# Minibinder substitutions against a PrcB family protein

Target, a protease complex subunit PrcB family protein from Eubacteriales: MFNRNKTSFHRIQVYIFLLSAALSSTFLFSGCSKQDDYPKTRDIDYTVVTGSEIPQELRKMIRERKENAFELSFSCEGELYIVKGYGKQLSPDFSITVNELYLSDNYIVFDTELYGPKQKSTSKAKSYPYIVVKTEYINKSIVFK

Starting design, a 63-residue minibinder: QEQRFTSDDNGLTFVLYRKGGRATVFQMEKDEDEDPEEAEREFRRIVERFLRDGRDYYRVKRQ

Computed backbone of the complex, before any changes:
Amino acid sequence: MFNRNKTSFHRIQVYIFLLSAALSSTFLFSGCSKQDDYPKTRDIDYTVVTGSEIPQELRKMIRERKENAFELSFSCEGELYIVKGYGKQLSPDFSITVNELYLSDNYIVFDTELYGPKQKSTSKAKSYPYIVVKTEYINKSIVFK
Amino acid sequence: QEQRFTSDDNGLTFVLYRKGGRATVFQMEKDEDEDPEEAEREFRRIVERFLRDGRDYYRVKRQ
């Protein structure tokens, strides 16, 4: 039975009263909505950078933060580097997908997801998944979705 | 689809570029206690499983 997982905790209570309380919509409930608050103006071209392609200072910043989820931006020599880390994972089978990188009004939107296997691999190794993308410098604030 | 594998002193990385500007990244750190060749073999097995059976992966809810 899956009734307690999907039906009772969000559908009944949240729908009835948050919709009737219009003030809720002004708080941008992150857990309650998947609405696209950041309409795309255009895609941003990027490359994924790894290893020595990542500036030394940025690699140090990543090492210092990788145990927990984190987000960084770093500009160097006309390039902008954007980092998303998901913290420690209990196996190396996790991956990060970049869904989109785009401009929305005055924001860069970096949309990523973490994927894990339905069944773990045989490895007991831990991992610290992060992704670094590089683009031309854009002087805008970054929203990590 | 373009694929890129990187092995250096900091770890192993696999990048898969997809259509529509999407990219998927696997990353594993090299453990000082592990044989580097065994770590690479395990990483290749993980990547190969993903490439073969990607639908057996699920999205982890946001942190």
């Amino acid at each position: 039975m899956f009734n307690r997982n999907k039906t009772s905790f969000h559908r009944i209570q949240v729908y009835i009263f948050l919709l009737s309380a219009a003030l809720s919509s002004t708080f941008l409930f992150s857990g309650c909505s998947k609405q696209d608050d950041y309409p795309k103006t255009r895609d941003i071209d990027y490359t994924v950078v790894t290893g020595s392609e990542i500036p030394q200072e940025l690699r140090k910043m990543i090492r210092e933060r990788k145990e927990n989820a984190f987000e960084l931006s770093f500009s160097c020599e006309g390039e902008l580097y954007i980092v998303k880390g998901y913290g420690k994972q209990l196996s190396p089978d996790f991956s990060i997908t970049v869904n989109e990188l785009y401009l929305s009004d005055n924001y860069i939107v970096f949309d990523t997801e973490l994927y894990g296997p339905k069944q773990k691999s045989t490895s007991k190794a831990k991992s610290y998944p992060y992704i670094v993308v590089k683009t031309e410098y854009i002087n805008k604030s970054i929203v990590f979705k | 689809q373009e694929q890129r594998f990187t092995s250096d002193d900091n770890g192993l990385t696999f990048v898969l570029y997809r259509k529509g500007g999407r990219a998927t990244v696997f990353q594993m750190e090299k453990d000082e206690d592990e044989d580097p060749e065994e770590a690479e073999r395990e990483f290749r097995r993980i990547v190969e499983r993903f490439l073969r059976d990607g639908r057996d992966y699920y999205r982890v809810k946001r942190q």

The site is built largely from target strands and the loops beside them. Binder strands 1 and 2 lie over target V48 and T50. Strand 3 pairs with the backbone of target I96 and V98, then runs toward target Y128 and Y130. Strand 4 pairs with target L114 and G116, and the binder's helix covers target P92 and D93.

All structures and changes in binding are computed predictions, unconfirmed by measurement. Each mutant is made from the baseline, the best design so far, and compared with it.

## 1. T24D and R49D

According to the prediction, the T24D/R49D mutant binds about as well as the baseline. On strand 3, D24 keeps the threonine's hydrogen bond to target T97. Reversing the charge at helix position 49 removes a salt bridge to target D93. That bridge may be dispensable, although a new hydrogen bond from binder R55 to target T97 could mask its loss. Neither substitution is kept.

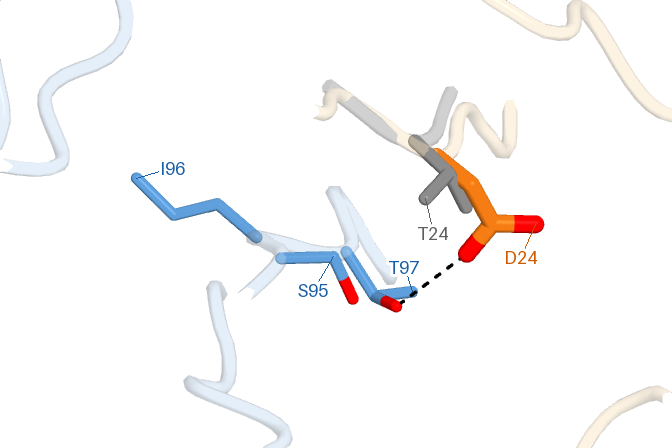
T24D beside target S95, I96 and T97, with the old side chain gray, the new one orange and target residues blue. Throughout, dashed lines are the polar contacts of just the one model drawn; only those that persist from model to model count as bonds in the text.

## 2. R22K and I46F

The computed read on R22K with I46F is a large loss in affinity. On strand 3, K22 rests against target N99 as the arginine does. In the helix, I46 meets target P92 and D93, whereas F46 meets only D93, and binder F26 loses target F94. The aromatic ring may fit this loop poorly, but the damage cannot be assigned to either substitution alone. Both are dropped.

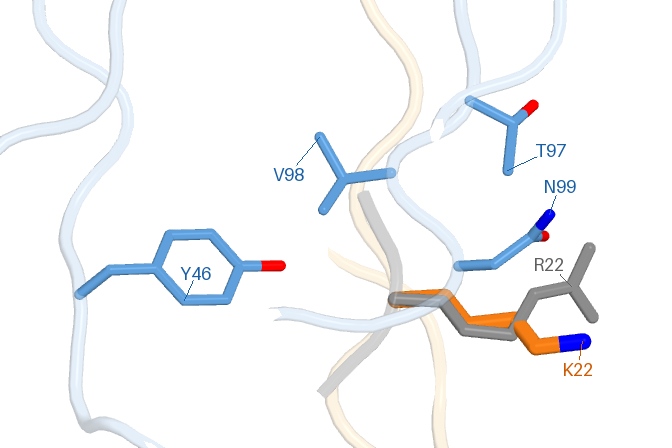
R22K with target Y46, T97, V98 and N99.

## 3. R4E, T6E, A23V and T24D

The mutant carrying R4E, T6E, A23V and T24D is expected to lose affinity. Binder R4 hydrogen-bonds to the backbone of target V48 and forms a salt bridge with target E53. Glutamate does neither, and its charge may repel E53.

Binder E6 and D24 keep their hydrogen bonds, and V23 adds contact with target Y46 and V98, but binder Y17 and G21 lose their bonds to target V48 and Y46. Losing R4 is a plausible cause, though not an isolated one. The baseline stands.

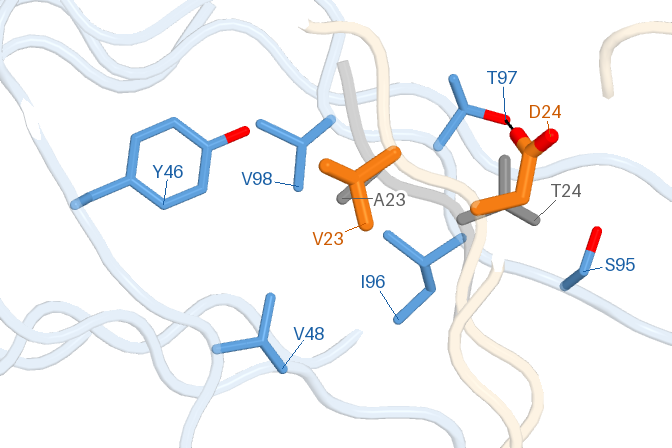
A23V and T24D among target Y46, V48, T97 and V98.

## 4. R22L

Predicted binding by the R22L mutant trails that of the baseline. Leucine touches target N99 just as arginine does, and elsewhere binder D8 gains contact with target G51 while binder D9 gains a salt bridge to target R59. These contacts do not explain the loss. The binder keeps R22.

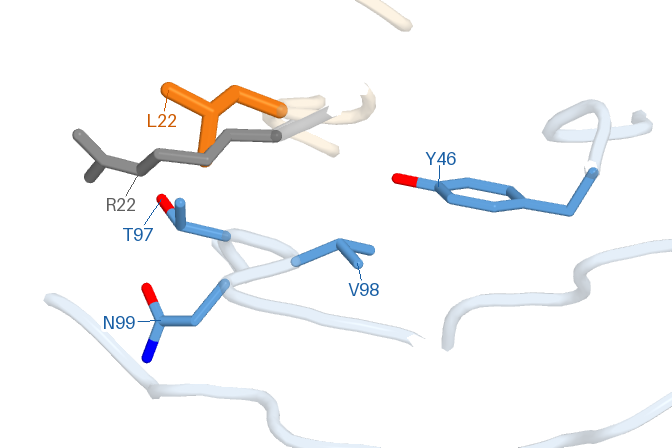
R22L beside target Y46, T97, V98 and N99.

## 5. R4N and Q27G

In this model, R4N with Q27G appears to leave the binder worse at binding the target. The short, neutral asparagine gives up the arginine's links to target V48 and E53. On strand 3, Q27 lies against target Y130 and hydrogen-bonds to it, whereas glycine only grazes target S127. Both positions lose polar interactions, so either could account for the result. Neither substitution is kept.

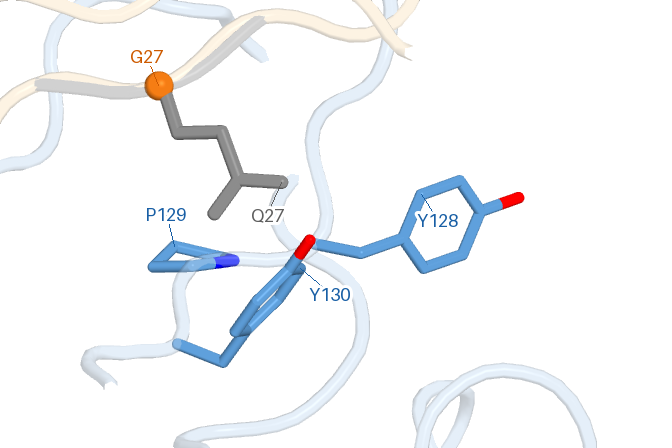
Q27G near target Y128, P129 and Y130.

## 6. D8F

Following D8F, the target is predicted to be bound better than by the baseline. The aspartate on strand 1 makes only glancing contact with target G51 and S52. Phenylalanine settles against both and reaches R59 on a target helix. A flat ring can cover the exposed backbone around a glycine and lie alongside an arginine, which may be why it suits this patch. D8F joins the baseline.

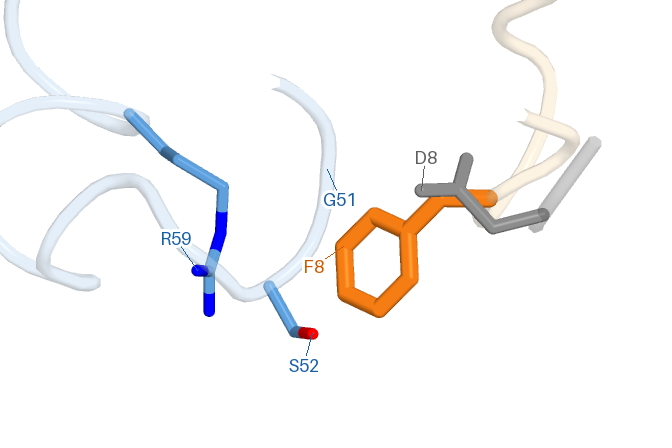
D8F with target G51, S52 and R59.

## 7. Y57V

According to the prediction, the Y57V mutant binds worse than the baseline. The tyrosine on strand 4 covers target G116 and P117, while valine contacts target Y115 and G116 and leaves the proline. Binder R22 also loses target N99. Aromatic rings often stack well against proline, so the missing P117 contact may contribute in this background. The binder keeps Y57.

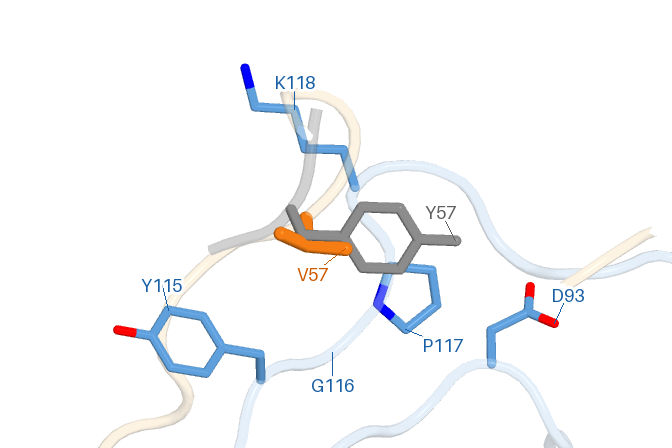
Y57V near target D93, Y115, G116 and P117.

## 8. R22Y and A23Y

For R22Y with A23Y, the computed verdict is a loss in affinity. Both tyrosines broaden the contacts of strand 3: Y22 adds target T97 and V98 to N99, and Y23 reaches target Y46 and V48 while keeping its backbone pairing. However, binder Y17 loses its hydrogen bond and its side-chain contact with target V48. Y23 may crowd it out, though replacing R22 could also be costly, as in mutant 4. Both are dropped.

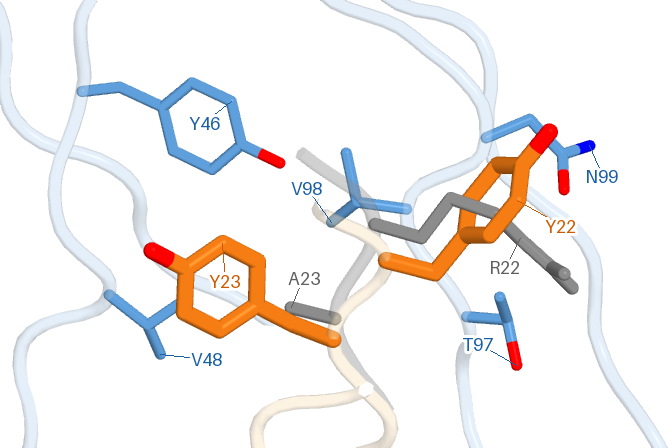
R22Y and A23Y with target Y46, V48, T97, V98 and N99.

## 9. F8L, A23T, D56W and R59Y

The mutant combining F8L, A23T, D56W and R59Y is expected to lose a great deal of affinity. In the baseline, F8 covers target G51 and S52, A23 and D56 bond to the backbone of target V98 and K118, and binder R59 forms a salt bridge with target E113. The mutant cannot be placed reliably on the target, so there are no new contacts to show which substitution is responsible. None is kept.

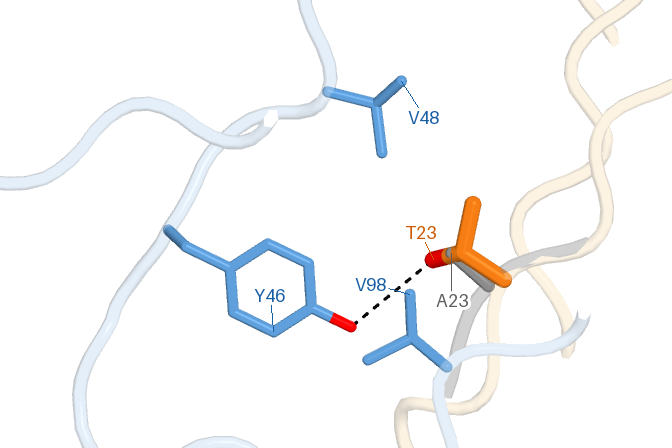
A23T with target Y46, V48 and V98.

## 10. F26M and F50Y

Modelled binding by the F26M/F50Y mutant surpasses that of the baseline. On strand 3, M26 keeps the phenylalanine's contacts with target D93 and S95 but gives up target F94. In the helix, F50 has no stable contact, while Y50 brushes target S95. Binder Q27 shifts from target Y130 to Y128, and the backbone of binder A23 gains a hydrogen bond to target Y46.

A flexible methionine and an added hydroxyl may suit this polar patch, though their effects are not separated. Both are carried forward.

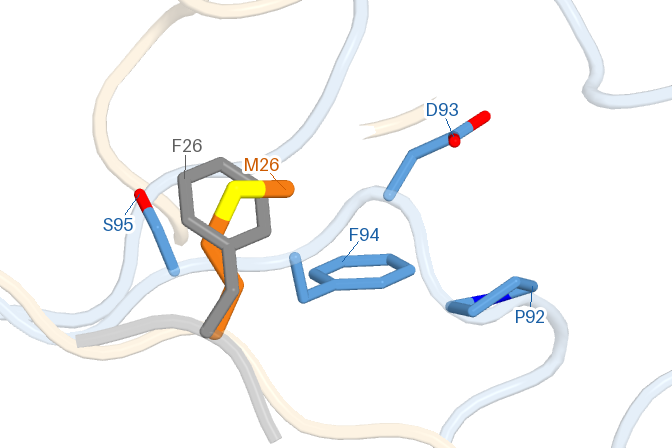
F26M beside target P92, D93, F94 and S95.

## 11. Y57T and V60L

In this model, Y57T with V60L appears to leave the binder no better or worse at binding. Y57 lies against target D93, G116 and P117, whereas T57 only skims target K118. L60 retains just a light touch on target L114 and Y115, without the valine's backbone pairing or its contact with target F94. The thinner contacts along strand 4 do not explain the unchanged outcome. The baseline stands.

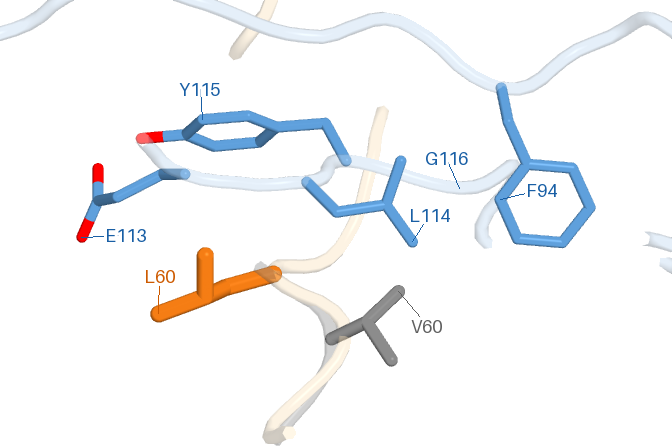
V60L among target F94, E113, L114, Y115 and G116.

## 12. G11E and Y58R

Following G11E and Y58R, the target is expected to be bound more tightly than by the baseline. G11 on strand 2 makes no lasting contact, but glutamate forms a salt bridge with target K66 and both touches and hydrogen-bonds to target Y130.

On strand 4, R58 keeps the backbone bond to target G116 and the contact with target K118, while giving up the tyrosine's cover of G116 and P117. Binder R55 gains a hydrogen bond to target K118. E11 looks the likelier contributor, but it is not tested alone. Both enter the baseline.

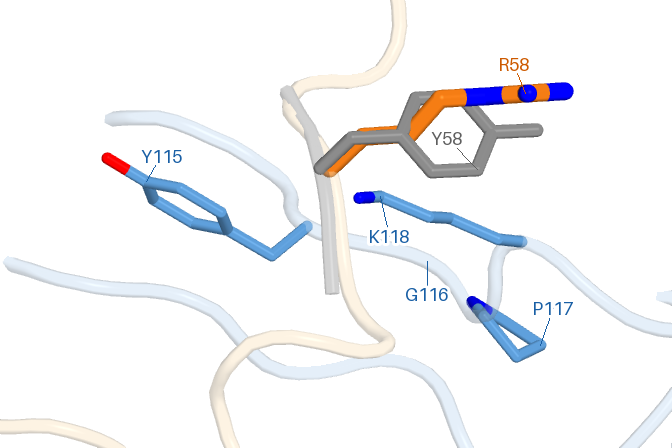
Y58R alongside target Y115, G116, P117 and K118.

## 13. Q27T, M28R, R59L and Q63G

According to the prediction, the mutant with Q27T, M28R, R59L and Q63G binds better than the baseline. T27 trades the glutamine's hold on target Y128 for contact with target P129, and R28 keeps the methionine's contacts with target P92 and A125. L59 stays against target E113 and Y115 without the salt bridge.

Q63 has no stable contact, whereas the G63 backbone hydrogen-bonds to target Y86 and T112. Binder K61 also gains contact with target Y86 and pairs with target L114. Glycine's flexibility may let the strand pairing run further, although no single substitution can take the credit. All are carried forward.

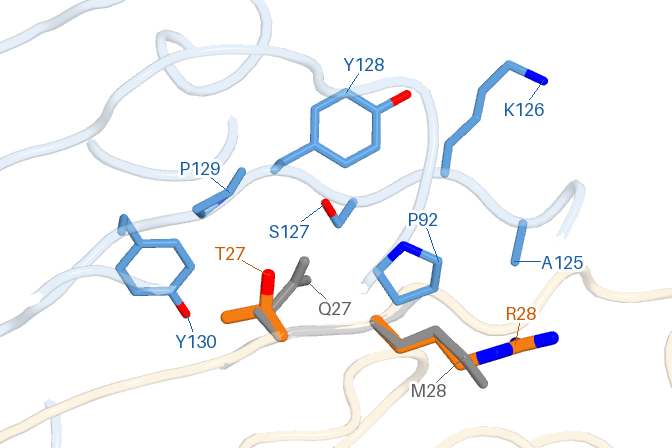
Q27T and M28R near target P92, A125, Y128, P129 and Y130.

## 14. Y50N and K61D

The computed read on Y50N with K61D is a loss in affinity. Y50 rests against target S95 in this baseline, while the shorter N50 scarcely reaches target D93 and S95. D61 has only faint contact with target Y86 and L114 and lacks the lysine's backbone pairing. Aspartate generally favors strands less than lysine, so the end of strand 4 may fray, but the smaller helix residue could matter too. Both are dropped.

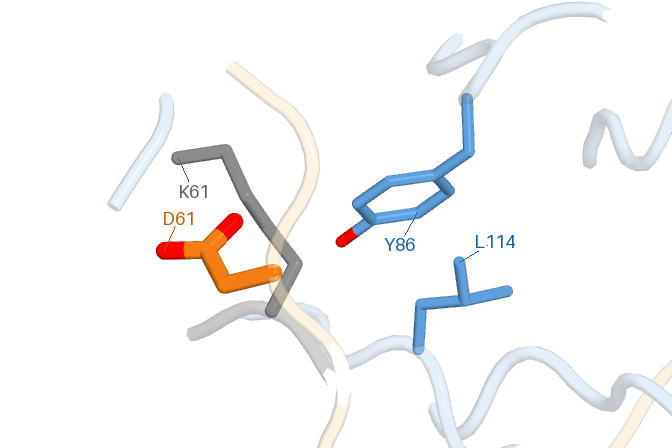
K61D with target Y86 and L114.

## 15. T24D and V60L

The T24D/V60L mutant is expected to keep roughly the affinity of the baseline. D24 again preserves the hydrogen bond to target T97. L60 holds the valine's contacts with target F94, L114 and Y115 and adds target G116. Elsewhere, binder Y50 gains a hydrogen bond to target S95, while binder A23 loses its bond to target Y46. These shifts seem to amount to little, and the baseline stands.

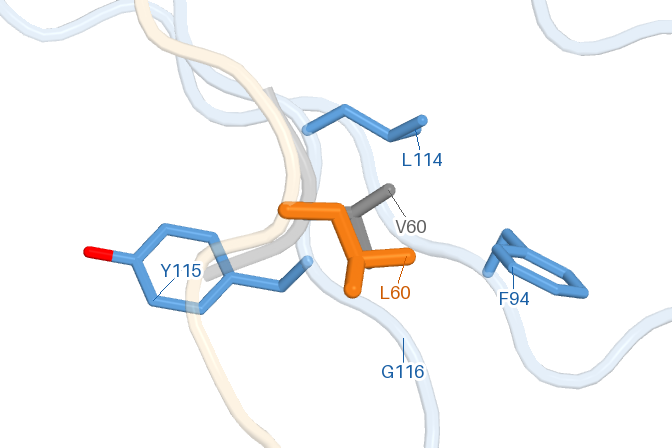
V60L beside target F94, L114, Y115 and G116.

## 16. A23V

In this model, A23V appears to leave binding about where it is. Valine keeps the backbone pairing with target V98 and the contact with target Y46, and it reaches target V48. The hydrogen bond to Y46 disappears, as does the contact between binder Y50 and target S95. The position seems to have room for a small branched side chain without rewarding it. The binder keeps A23.

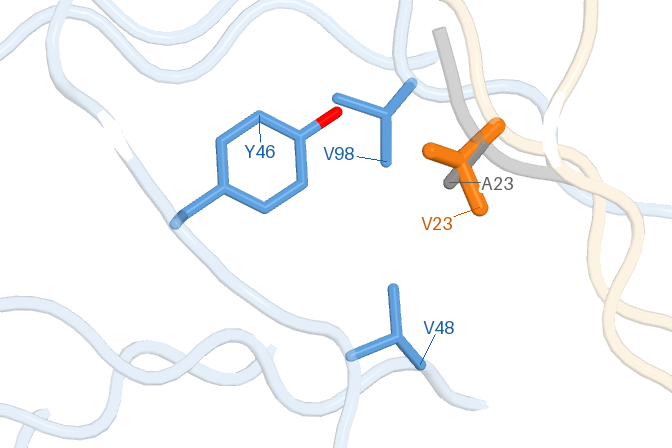
A23V among target Y46, V48 and V98.

## 17. E32D and V60L

Following E32D and V60L, the target is predicted to be bound about as well as by the baseline. Binder position 32 lies in a loop and makes no persistent target contact with either acid. L60 again adds target G116 to the valine's contacts, and binder Y50 gains a hydrogen bond to target S95, with no evident benefit. Neither substitution is kept.

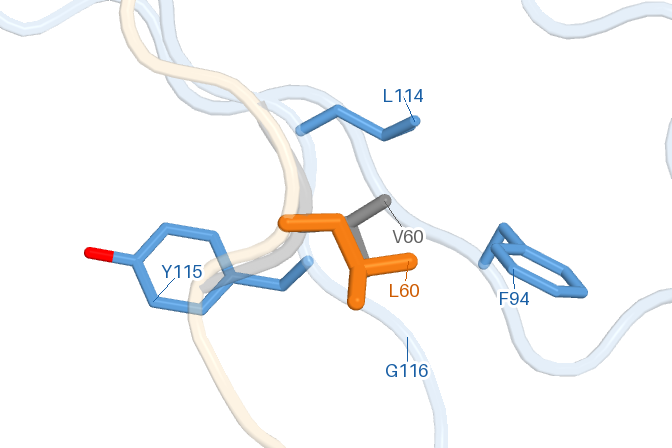
V60L near target F94, L114, Y115 and G116.

## 18. V60L

Computed binding by the V60L mutant resembles that of the baseline. Both side chains lie against target F94, L114 and Y115 with the backbone paired to L114, and leucine also reaches target G116. With the substitution isolated, the likely reading is that valine already supplies the hydrophobic contact this patch can use. The binder keeps V60.

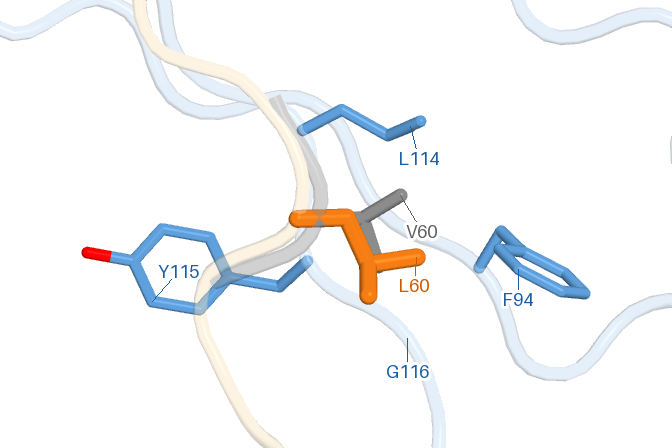
V60L with target F94, L114, Y115 and G116.

## What the target wants from a binder

The best design is mutant 13, which is predicted to bind far better than the starting design. It carries D8F, G11E, F26M, Q27T, M28R, F50Y, Y58R, R59L and Q63G.

Final sequence: QEQRFTSFDNELTFVLYRKGGRATVMTREKDEDEDPEEAEREFRRIVERYLRDGRDYRLVKRG

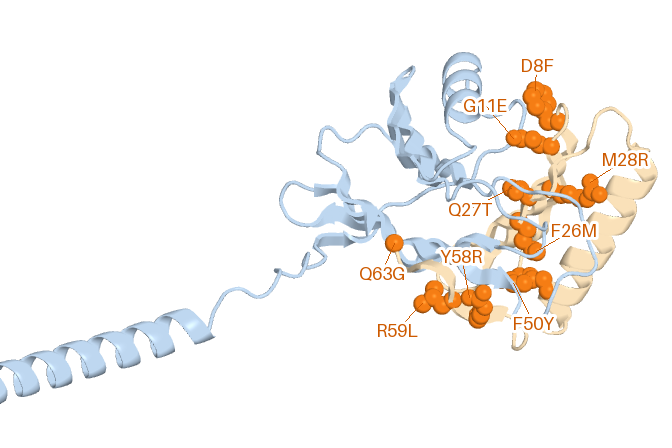
The whole final complex, with the target pale blue, the binder pale orange and side chains that differ from the start as orange spheres.

The predictions favor a binder that pairs strand 3 with target I96 and V98 and runs strand 4 and its tail along target G116, L114 and T112. Around that frame, the clearest side-chain preference is an aromatic ring at binder position 8, over target G51, S52 and R59.

Other favored residues have support only in combination. They include binder E11 facing target K66 and Y130, binder M26 and Y50 near target S95, and a binder tail with K61 and G63 beside target Y86. The predictions also support keeping binder R4 by target E53, binder Y17 on target V48 and binder I46 over target P92, again without isolated tests. Binder position 23 accepts alanine or valine, position 24 appears to accept threonine or aspartate, and position 60 accepts valine or leucine.

The predictions argue against leucine at binder position 22 and valine at 57, although threonine at 57 is tolerated alongside V60L. Combined substitutions further suggest avoiding bulky rings at 23 and 46, glycine at 27, and short polar side chains at 4, 50 and 61. Added bulk looks least promising where it displaces a neighbor's existing contacts with the target.